Mutating a helical minibinder against YhfA

The starting design was a helical minibinder of 94 residues, set against a mostly helical patch of the bacterial protein YhfA. All structures and outcomes described here were computed by structure prediction, not measured, and real binding may differ.

Target sequence: MAEPKKVIARFVEGMEFHTTTGSGHCVVTDAGEKAGGKNRGPSPMELLLVGMAGCTGVDVVDILRKKRVEFKGLEVRVEAKRAETYPMVYTDIDIVYSVRGKDVSEHAVKQAIHLSEAKYCSASIMLGKTAKINTQYEIIAE

Starting design: SRELREVIQNLENDVEDLEELVEYLRKNGYPEQYRRAVRILRKLRRLLRRARRGRIDEKEEFKAEVEYFGLLFELERNHPEVDRFMEAVIKARQ

Predicted complex (target, then binder):
Amino acid sequence: MAEPKKVIARFVEGMEFHTTTGSGHCVVTDAGEKAGGKNRGPSPMELLLVGMAGCTGVDVVDILRKKRVEFKGLEVRVEAKRAETYPMVYTDIDIVYSVRGKDVSEHAVKQAIHLSEAKYCSASIMLGKTAKINTQYEIIAE
Amino acid sequence: SRELREVIQNLENDVEDLEELVEYLRKNGYPEQYRRAVRILRKLRRLLRRARRGRIDEKEEFKAEVEYFGLLFELERNHPEVDRFMEAVIKARQ
């Protein structure tokens, strides 16, 4: 039986929070100075994008390995737009995957990304309920 | 074409790995997962035969891959010993 995932966010000052995860790690959030924070950590909304990039990145790595695709690097770049009205949810999310390696199969990369986005990346599926996700990829030969 | 060669290579790799998994599941007492694996293998073999004749069906290929990776991820989550077996199979063929 899977245990629930837990986090505990503790107010520090201003707009700064320190959060401890159930896995024993600490994450700091804040707001930028123009928004009244001190920019001492990513914004809470940025962490959603961090979670998305990490989630799909792990999927793609795992799938490529299972497909016997060797690669030297993977980068996942995410840009997102927010609604103009409250609650200002993400409306458009652009994702670019860059797979670096020698003789990397384009077909395998396309499948890995598609499998992650359509079926297996929890974060992408959750965010995809409220945002349009636009996906691109590139293969960098080395 | 290059696309066709990559499709064929992908399906060949998946079939080879899934054949090893099917035998492991049969021998080590995973009857539900074994039956799923056999059904998926049949689909991938059919797709491979068609691809070798120049016929690519992207929708059916994706459906079969969803089933295949769905099984692999379930095994990875719930049966780490099977996941380690598959890692070893994949590593030995690289």

Binder helix 3 ran through the middle of the interface. Its Phe62, Val66, Phe69 and Phe73 covered a surface built around target Ile63, Leu115 and Tyr120, while its Glu61 hydrogen-bonded to target His107 and Gln111. On binder helix 1, Glu6 reached the backbone of target Glu106 and His107. Acidic side chains from both helices paired with a basic stretch of the target, Lys66, Lys67 and Arg68, which binder helix 4 also touched through Ile90 and Arg93. Each new design was made from, and compared with, the best one so far, called the working design.

The first design carried Asp17Glu, and predicted binding was weaker. The longer side chain kept the salt bridge to target Arg68, but binder Glu16 lost its own bridge to that arginine, and binder Asp14 lost its bridge to target Lys67. One extra methylene apparently disturbed the neighbouring charge pairs. The starting design was retained.

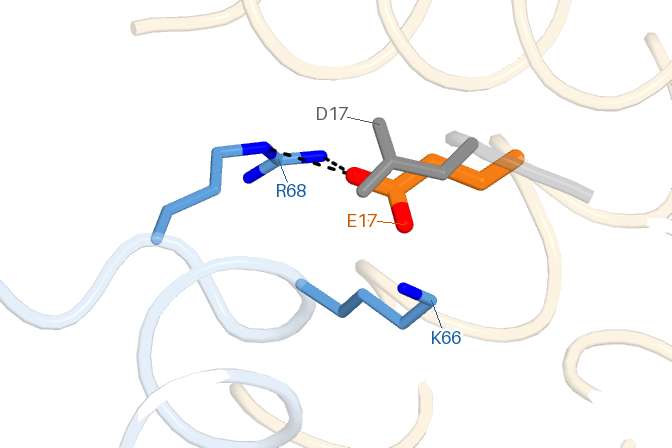
Asp17Glu near target Lys66 and Arg68, with the old side chain in gray, the new one in orange and target residues in blue. Throughout, dashed lines are the polar contacts of just the one model drawn; the text follows the consensus of the predictions, so the two can differ.

Glu61Arg was predicted to destabilize the complex greatly and was discarded. Where the glutamate had hydrogen-bonded to target His107 and Gln111, the arginine only grazed them. Binder Glu6 and Val7 also lost their hold around target His107. Replacing a hydrogen-bond acceptor with a long, positive donor may have unsettled this whole end of the interface.

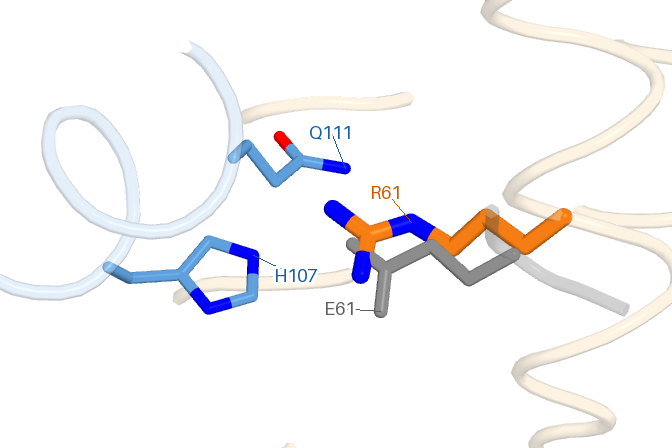
Glu61Arg beside target His107 and Gln111.

Glu65Lys and Leu72Met together made predicted binding much weaker, and neither was kept. Binder Glu65 had formed a salt bridge with target Lys67. The lysine found contacts with target Gln111 and Leu115, but placed one positive charge beside another. The methionine rested on target Lys66 as the leucine had. Charge reversal seemed the likelier cause, although it was not tested alone.

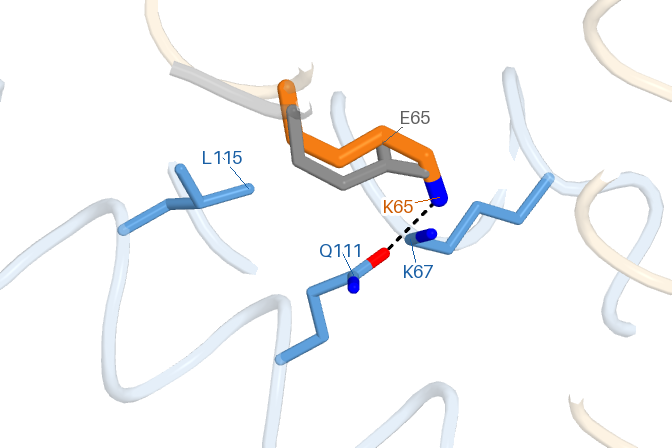
Glu65Lys among target Lys67, Gln111 and Leu115.

The pair Phe62His and Val66Trp was predicted to be deleterious and was dropped. The phenylalanine had lain against target His114, Leu115 and Lys119, whereas the smaller, more polar histidine reached only His114. For all its bulk, the tryptophan touched the same target residues as the valine. The pair thus appeared to give up nonpolar packing without finding new partners.

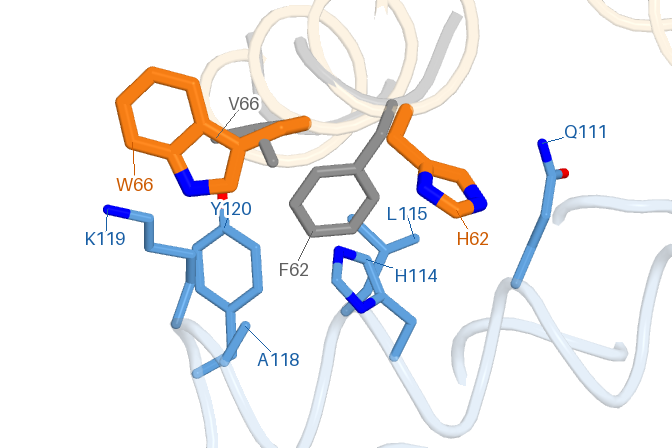
Phe62His and Val66Trp with target residues including His114, Leu115, Lys119 and Tyr120.

With Ile90Arg, on helix 4, predicted binding was stronger. The isoleucine had touched target Lys66, and the arginine extended across both Lys66 and Arg68. This brought like charges together, but arginine has a long aliphatic stem and a flat head that both pack well, and the wider contact plausibly outweighed the repulsion. This became the working design.

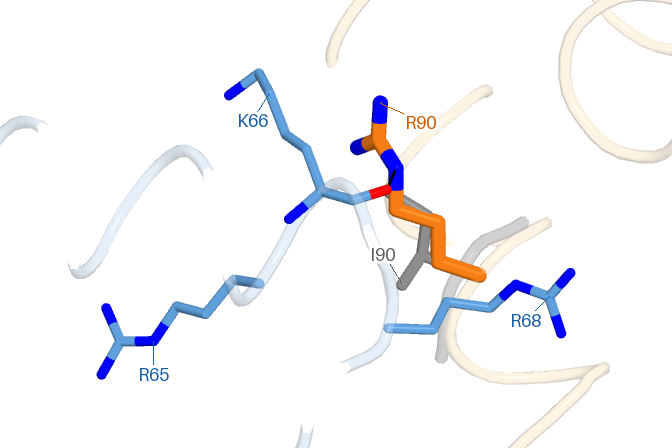
Ile90Arg next to target Arg65, Lys66 and Arg68.

Combining Asp17Glu with Phe69Thr was predicted to be severely damaging, so the working design stood. Binder Phe69 had nestled among target Ile63, Lys66, Lys67 and Leu115, while the small threonine met only target Leu115 and Tyr120. Binder Glu17 still paired with target Arg68, but nearby polar contacts on helix 1 were lost. Asp17Glu had already been unfavorable alone, and removing the ring probably added to the cost.

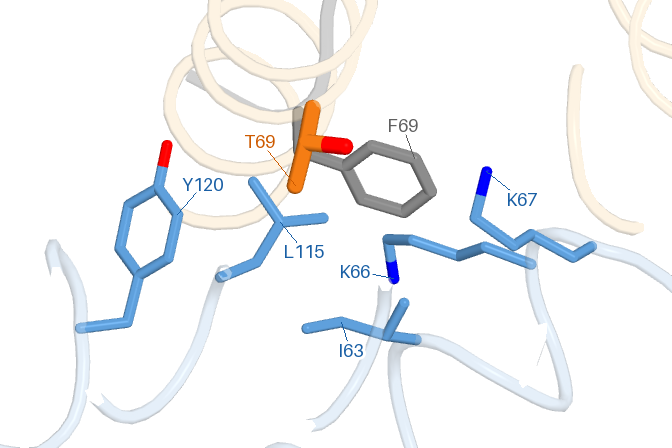
Phe69Thr amid target Ile63, Lys66, Lys67, Leu115 and Tyr120.

Glu76Gln with Gln94His was predicted to be neutral and was not carried forward. Binder Glu76 had bridged to target Lys66 while lying near the like charge of target Asp62. The glutamine hydrogen-bonded to both, so giving up an attraction may have balanced relieving a repulsion. At the binder's C-terminus, the histidine lost only a marginal contact with target Glu70.

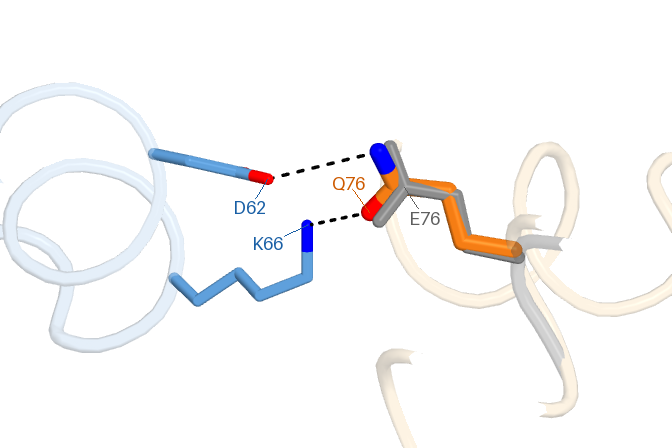
Glu76Gln with target Asp62 and Lys66.

The next design joined Glu6Met to Glu61Arg, and predicted binding was far weaker. Methionine could not reproduce the glutamate's hydrogen bonds to the backbone of target Glu106 and His107, and it made no lasting contact. The arginine leaned on target His107 without hydrogen bonding. The binder shifted on the target, which suggested that these glutamates had helped to position it, and both stayed in the working design.

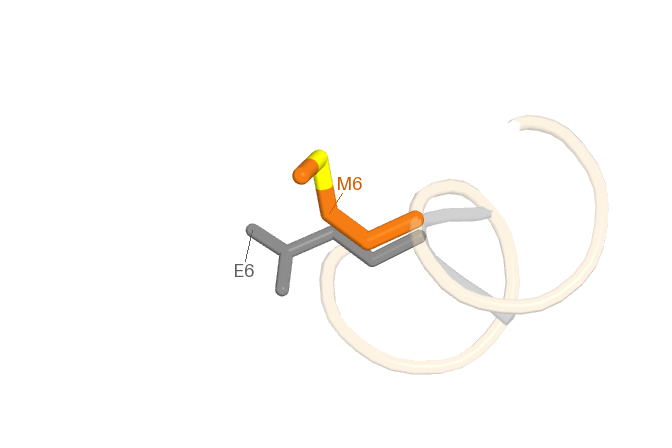
Glu6Met, with the old binder superimposed on the new pose and no target residue near enough to be drawn.

Phe62Ala and Glu76Tyr were predicted to destabilize the complex substantially and were set aside. Alanine removed the ring that had covered target His114 and Leu115, and tyrosine gave up the salt bridge to target Lys66 without finding another partner. Binder Val66 also lost contact with target Lys119, as did binder Arg90 with target Arg68. Either mutation could have contributed.

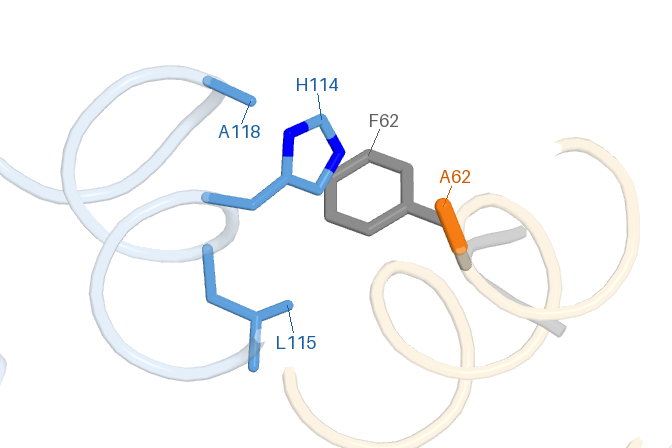
Phe62Ala facing target His114, Leu115 and Ala118.

Asp14Gly together with Arg93Lys was predicted to be beneficial, and both joined Ile90Arg in the working design. The glycine gave up a salt bridge to target Lys67. The lysine still lay against target Arg68, now without the close approach of like charges, and binder Glu65 gained contact with target Leu115. Reduced repulsion was a possible reason, but the contacts did not clearly explain the gain.

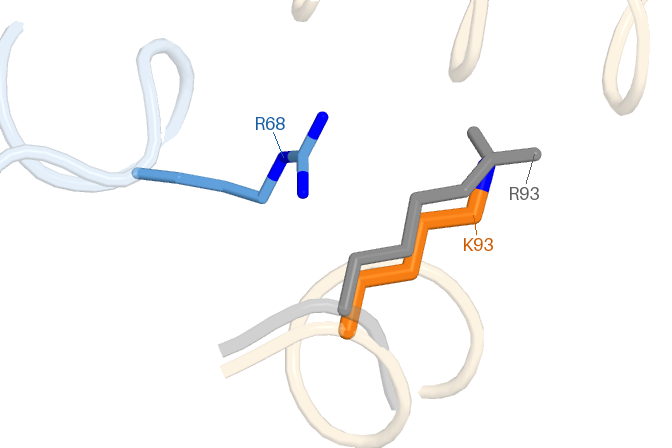
Arg93Lys alongside target Arg68.

Phe69Asp was predicted to be highly deleterious and was rejected. The binder could no longer be placed reliably on the target, so no new contacts could be assigned. The ring had sat against target Ile63, Lys66, Lys67 and Leu115. A short carboxylate, costly to strip of water, presumably could not replace that packing even with lysines nearby.

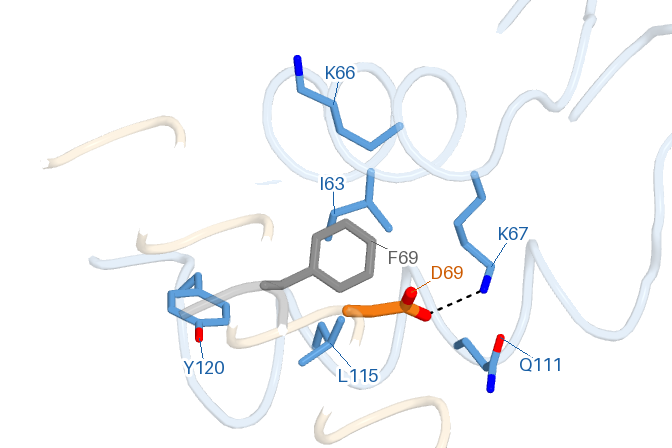
Phe69Asp with target residues including Ile63, Lys66, Lys67 and Leu115.

When Glu61Gln was paired with Phe73Ile, predicted binding was much weaker, and the working design was unchanged. The glutamine kept a hydrogen bond to target His107 but not to Gln111. Binder Phe73 had spanned target Ile63, Lys66 and Tyr120, whereas the shorter, branched isoleucine reached only Tyr120. Both mutations trimmed the interface, and their effects could not be separated.

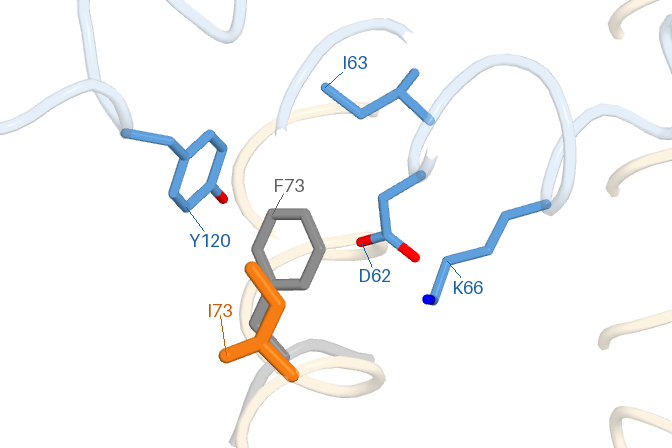
Phe73Ile near target Asp62, Ile63, Lys66 and Tyr120.

A design with Glu6Gln and Leu72Pro was predicted to destabilize the complex severely and went no further. It yielded no trustworthy binding arrangement. Binder Glu6 had held the target backbone at Glu106 and His107, and binder Leu72 had rested on target Lys66. Proline lacks the amide hydrogen that a helix needs, so disruption of helix 3 was a reasonable inference, though the glutamine may have played a part.

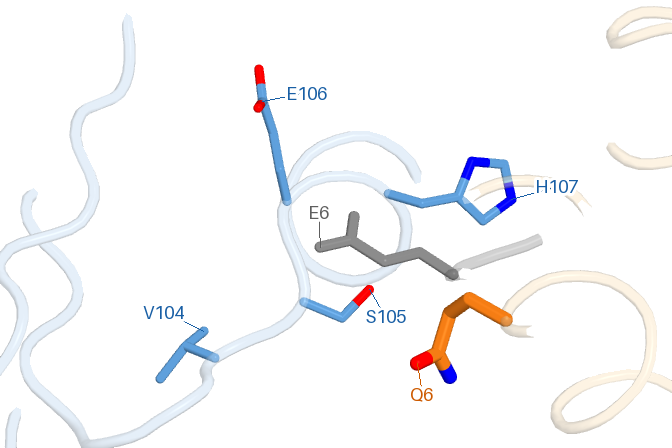
Glu6Gln beside target Val104, Ser105, Glu106 and His107.

Glu61Arg was then made alone in the current working design, where it was predicted to be very damaging and was again discarded. This time the arginine hydrogen-bonded to target His107, but the bond to Gln111 was gone. Binder Asn10, Glu65 and Arg90 each lost some packing, hinting that the disturbance spread well beyond the mutated position.

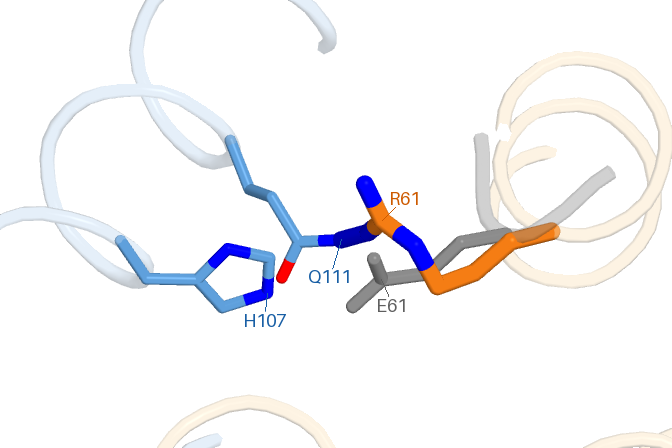
Glu61Arg with target His107 and Gln111.

Leu72Phe weakened predicted binding, and the leucine stayed. Both side chains lay against target Lys66, so the larger ring reached no new partner. Elsewhere, binder Glu6 gained a hydrogen bond to target Ser105, and the charge of binder Lys93 came close to target Arg68. These small changes offered no clear explanation.

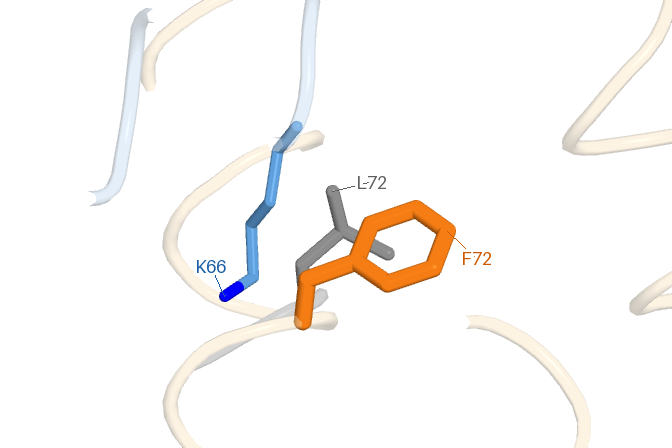
Leu72Phe against target Lys66.

For Phe69Trp, predicted binding was far weaker, and the mutation was not kept. The tryptophan retained the phenylalanine's partners and added target Tyr120, but binder Leu72 and Phe73 both came away from target Lys66. The larger ring may have crowded its neighbours. Together with the threonine and aspartate designs, this suggested a site that suited a nonpolar group of phenylalanine's size.

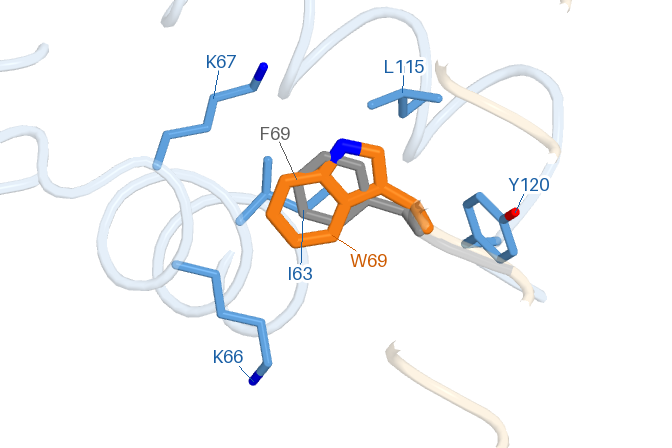
Phe69Trp among target Ile63, Lys66, Lys67, Leu115 and Tyr120.

Asn10Asp and Gly70Asp were predicted to stabilize the complex, and both entered the working design. At binder position 10, hydrogen bonds to target Lys67 and Gln111 gave way to a salt bridge with Lys67. Binder Asp70 kept the glycine's backbone hydrogen bond to target Tyr120, bonded to it through the side chain too, and paired with target Lys119. Binder Phe62 gained target Ala118, while binder Phe73 lost target Ile63. Matching acids to lysines probably helped, although neither mutation could be credited alone.

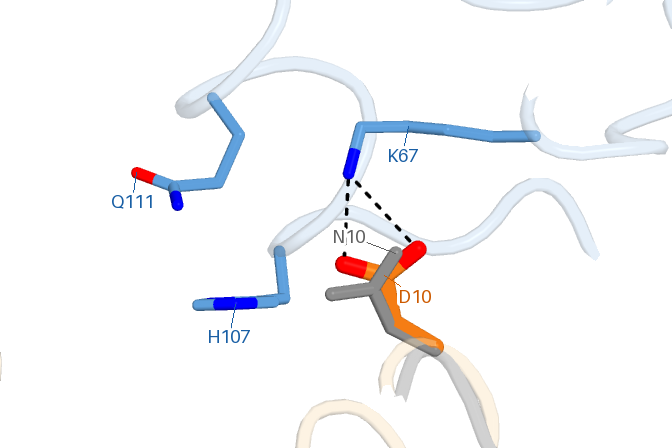
Asn10Asp near target Lys67, His107 and Gln111.

Glu61Asp with Leu72Lys was predicted to be strongly deleterious and was dropped. The shorter acid hydrogen-bonded to target Gln111 instead of His107. The new lysine still touched target Lys66, but binder Arg90 lost its hydrogen bond to that residue's backbone. The aspartate's limited reach, the added positive charge by a basic patch, or both may have been responsible.

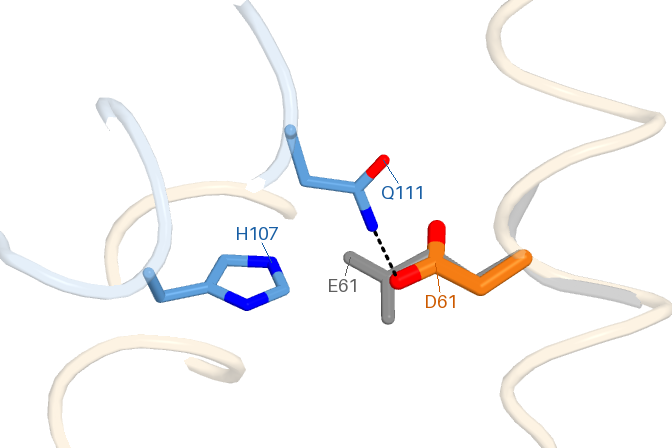
Glu61Asp next to target His107 and Gln111.

Ser1Asn and Ala88Glu were predicted to be tolerated, with essentially no change, and were not adopted. Neither the binder's N-terminal residue nor position 88 on its helix 4 made a persistent contact with the target before or after, which fitted the outcome.

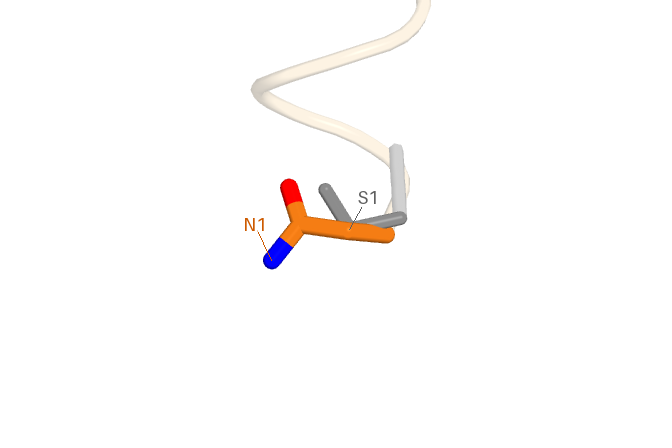
Ser1Asn, with no target residue close enough to be shown.

The best design overall carried Asn10Asp, Asp14Gly, Gly70Asp, Ile90Arg and Arg93Lys. Its predicted binding was much stronger than that of the starting design, and its interface was modelled with confidence.

Final design: SRELREVIQDLENGVEDLEELVEYLRKNGYPEQYRRAVRILRKLRRLLRRARRGRIDEKEEFKAEVEYFDLLFELERNHPEVDRFMEAVRKAKQ

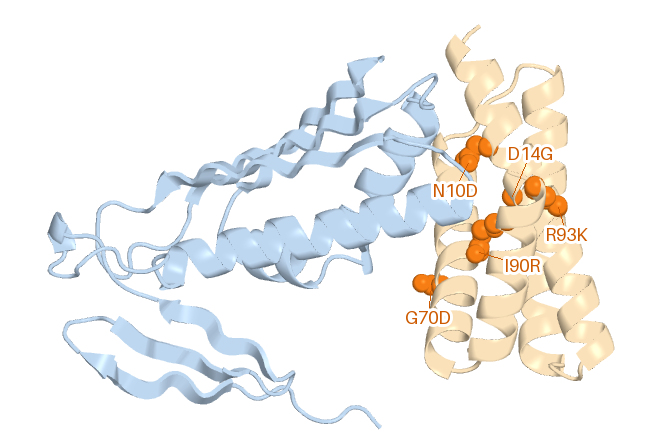
The whole final complex, with the target in pale blue, the binder in pale orange and the side chains that differ from the start as orange spheres.

Against this face of YhfA, the predictions favored a nonpolar centre on binder helix 3. Binder Phe69, seated among target Ile63, Lys66, Lys67, Leu115 and Tyr120, was the clearest case, since both a small acid and a larger ring were predicted to be very damaging. Leucine was preferred to phenylalanine at binder position 72. Phenylalanines at binder positions 62 and 73 also appeared valuable, though that evidence came from paired mutations.

Around this centre, the predictions favored acids with the reach to meet their partners. Binder Asp10 and Glu65 paired with target Lys67, binder Glu16 and Asp17 with target Arg68, and binder Asp70 with target Lys119. Binder Glu6 and Glu61 held the region around target His107, and every design that replaced either fared much worse. Charge matching was not the whole story, however. The acids at binder positions 14 and 76 could be given up in some pairings, and the best design laid its long Arg90 and Lys93 against the target's basic stretch even though both sat near like charges.

The predictions argued against arginine at binder position 61, a longer acid at 17, and larger rings at 69 or 72. With less certainty, they also disfavored a positive charge at binder position 65, smaller side chains in place of the interface phenylalanines, and proline within helix 3.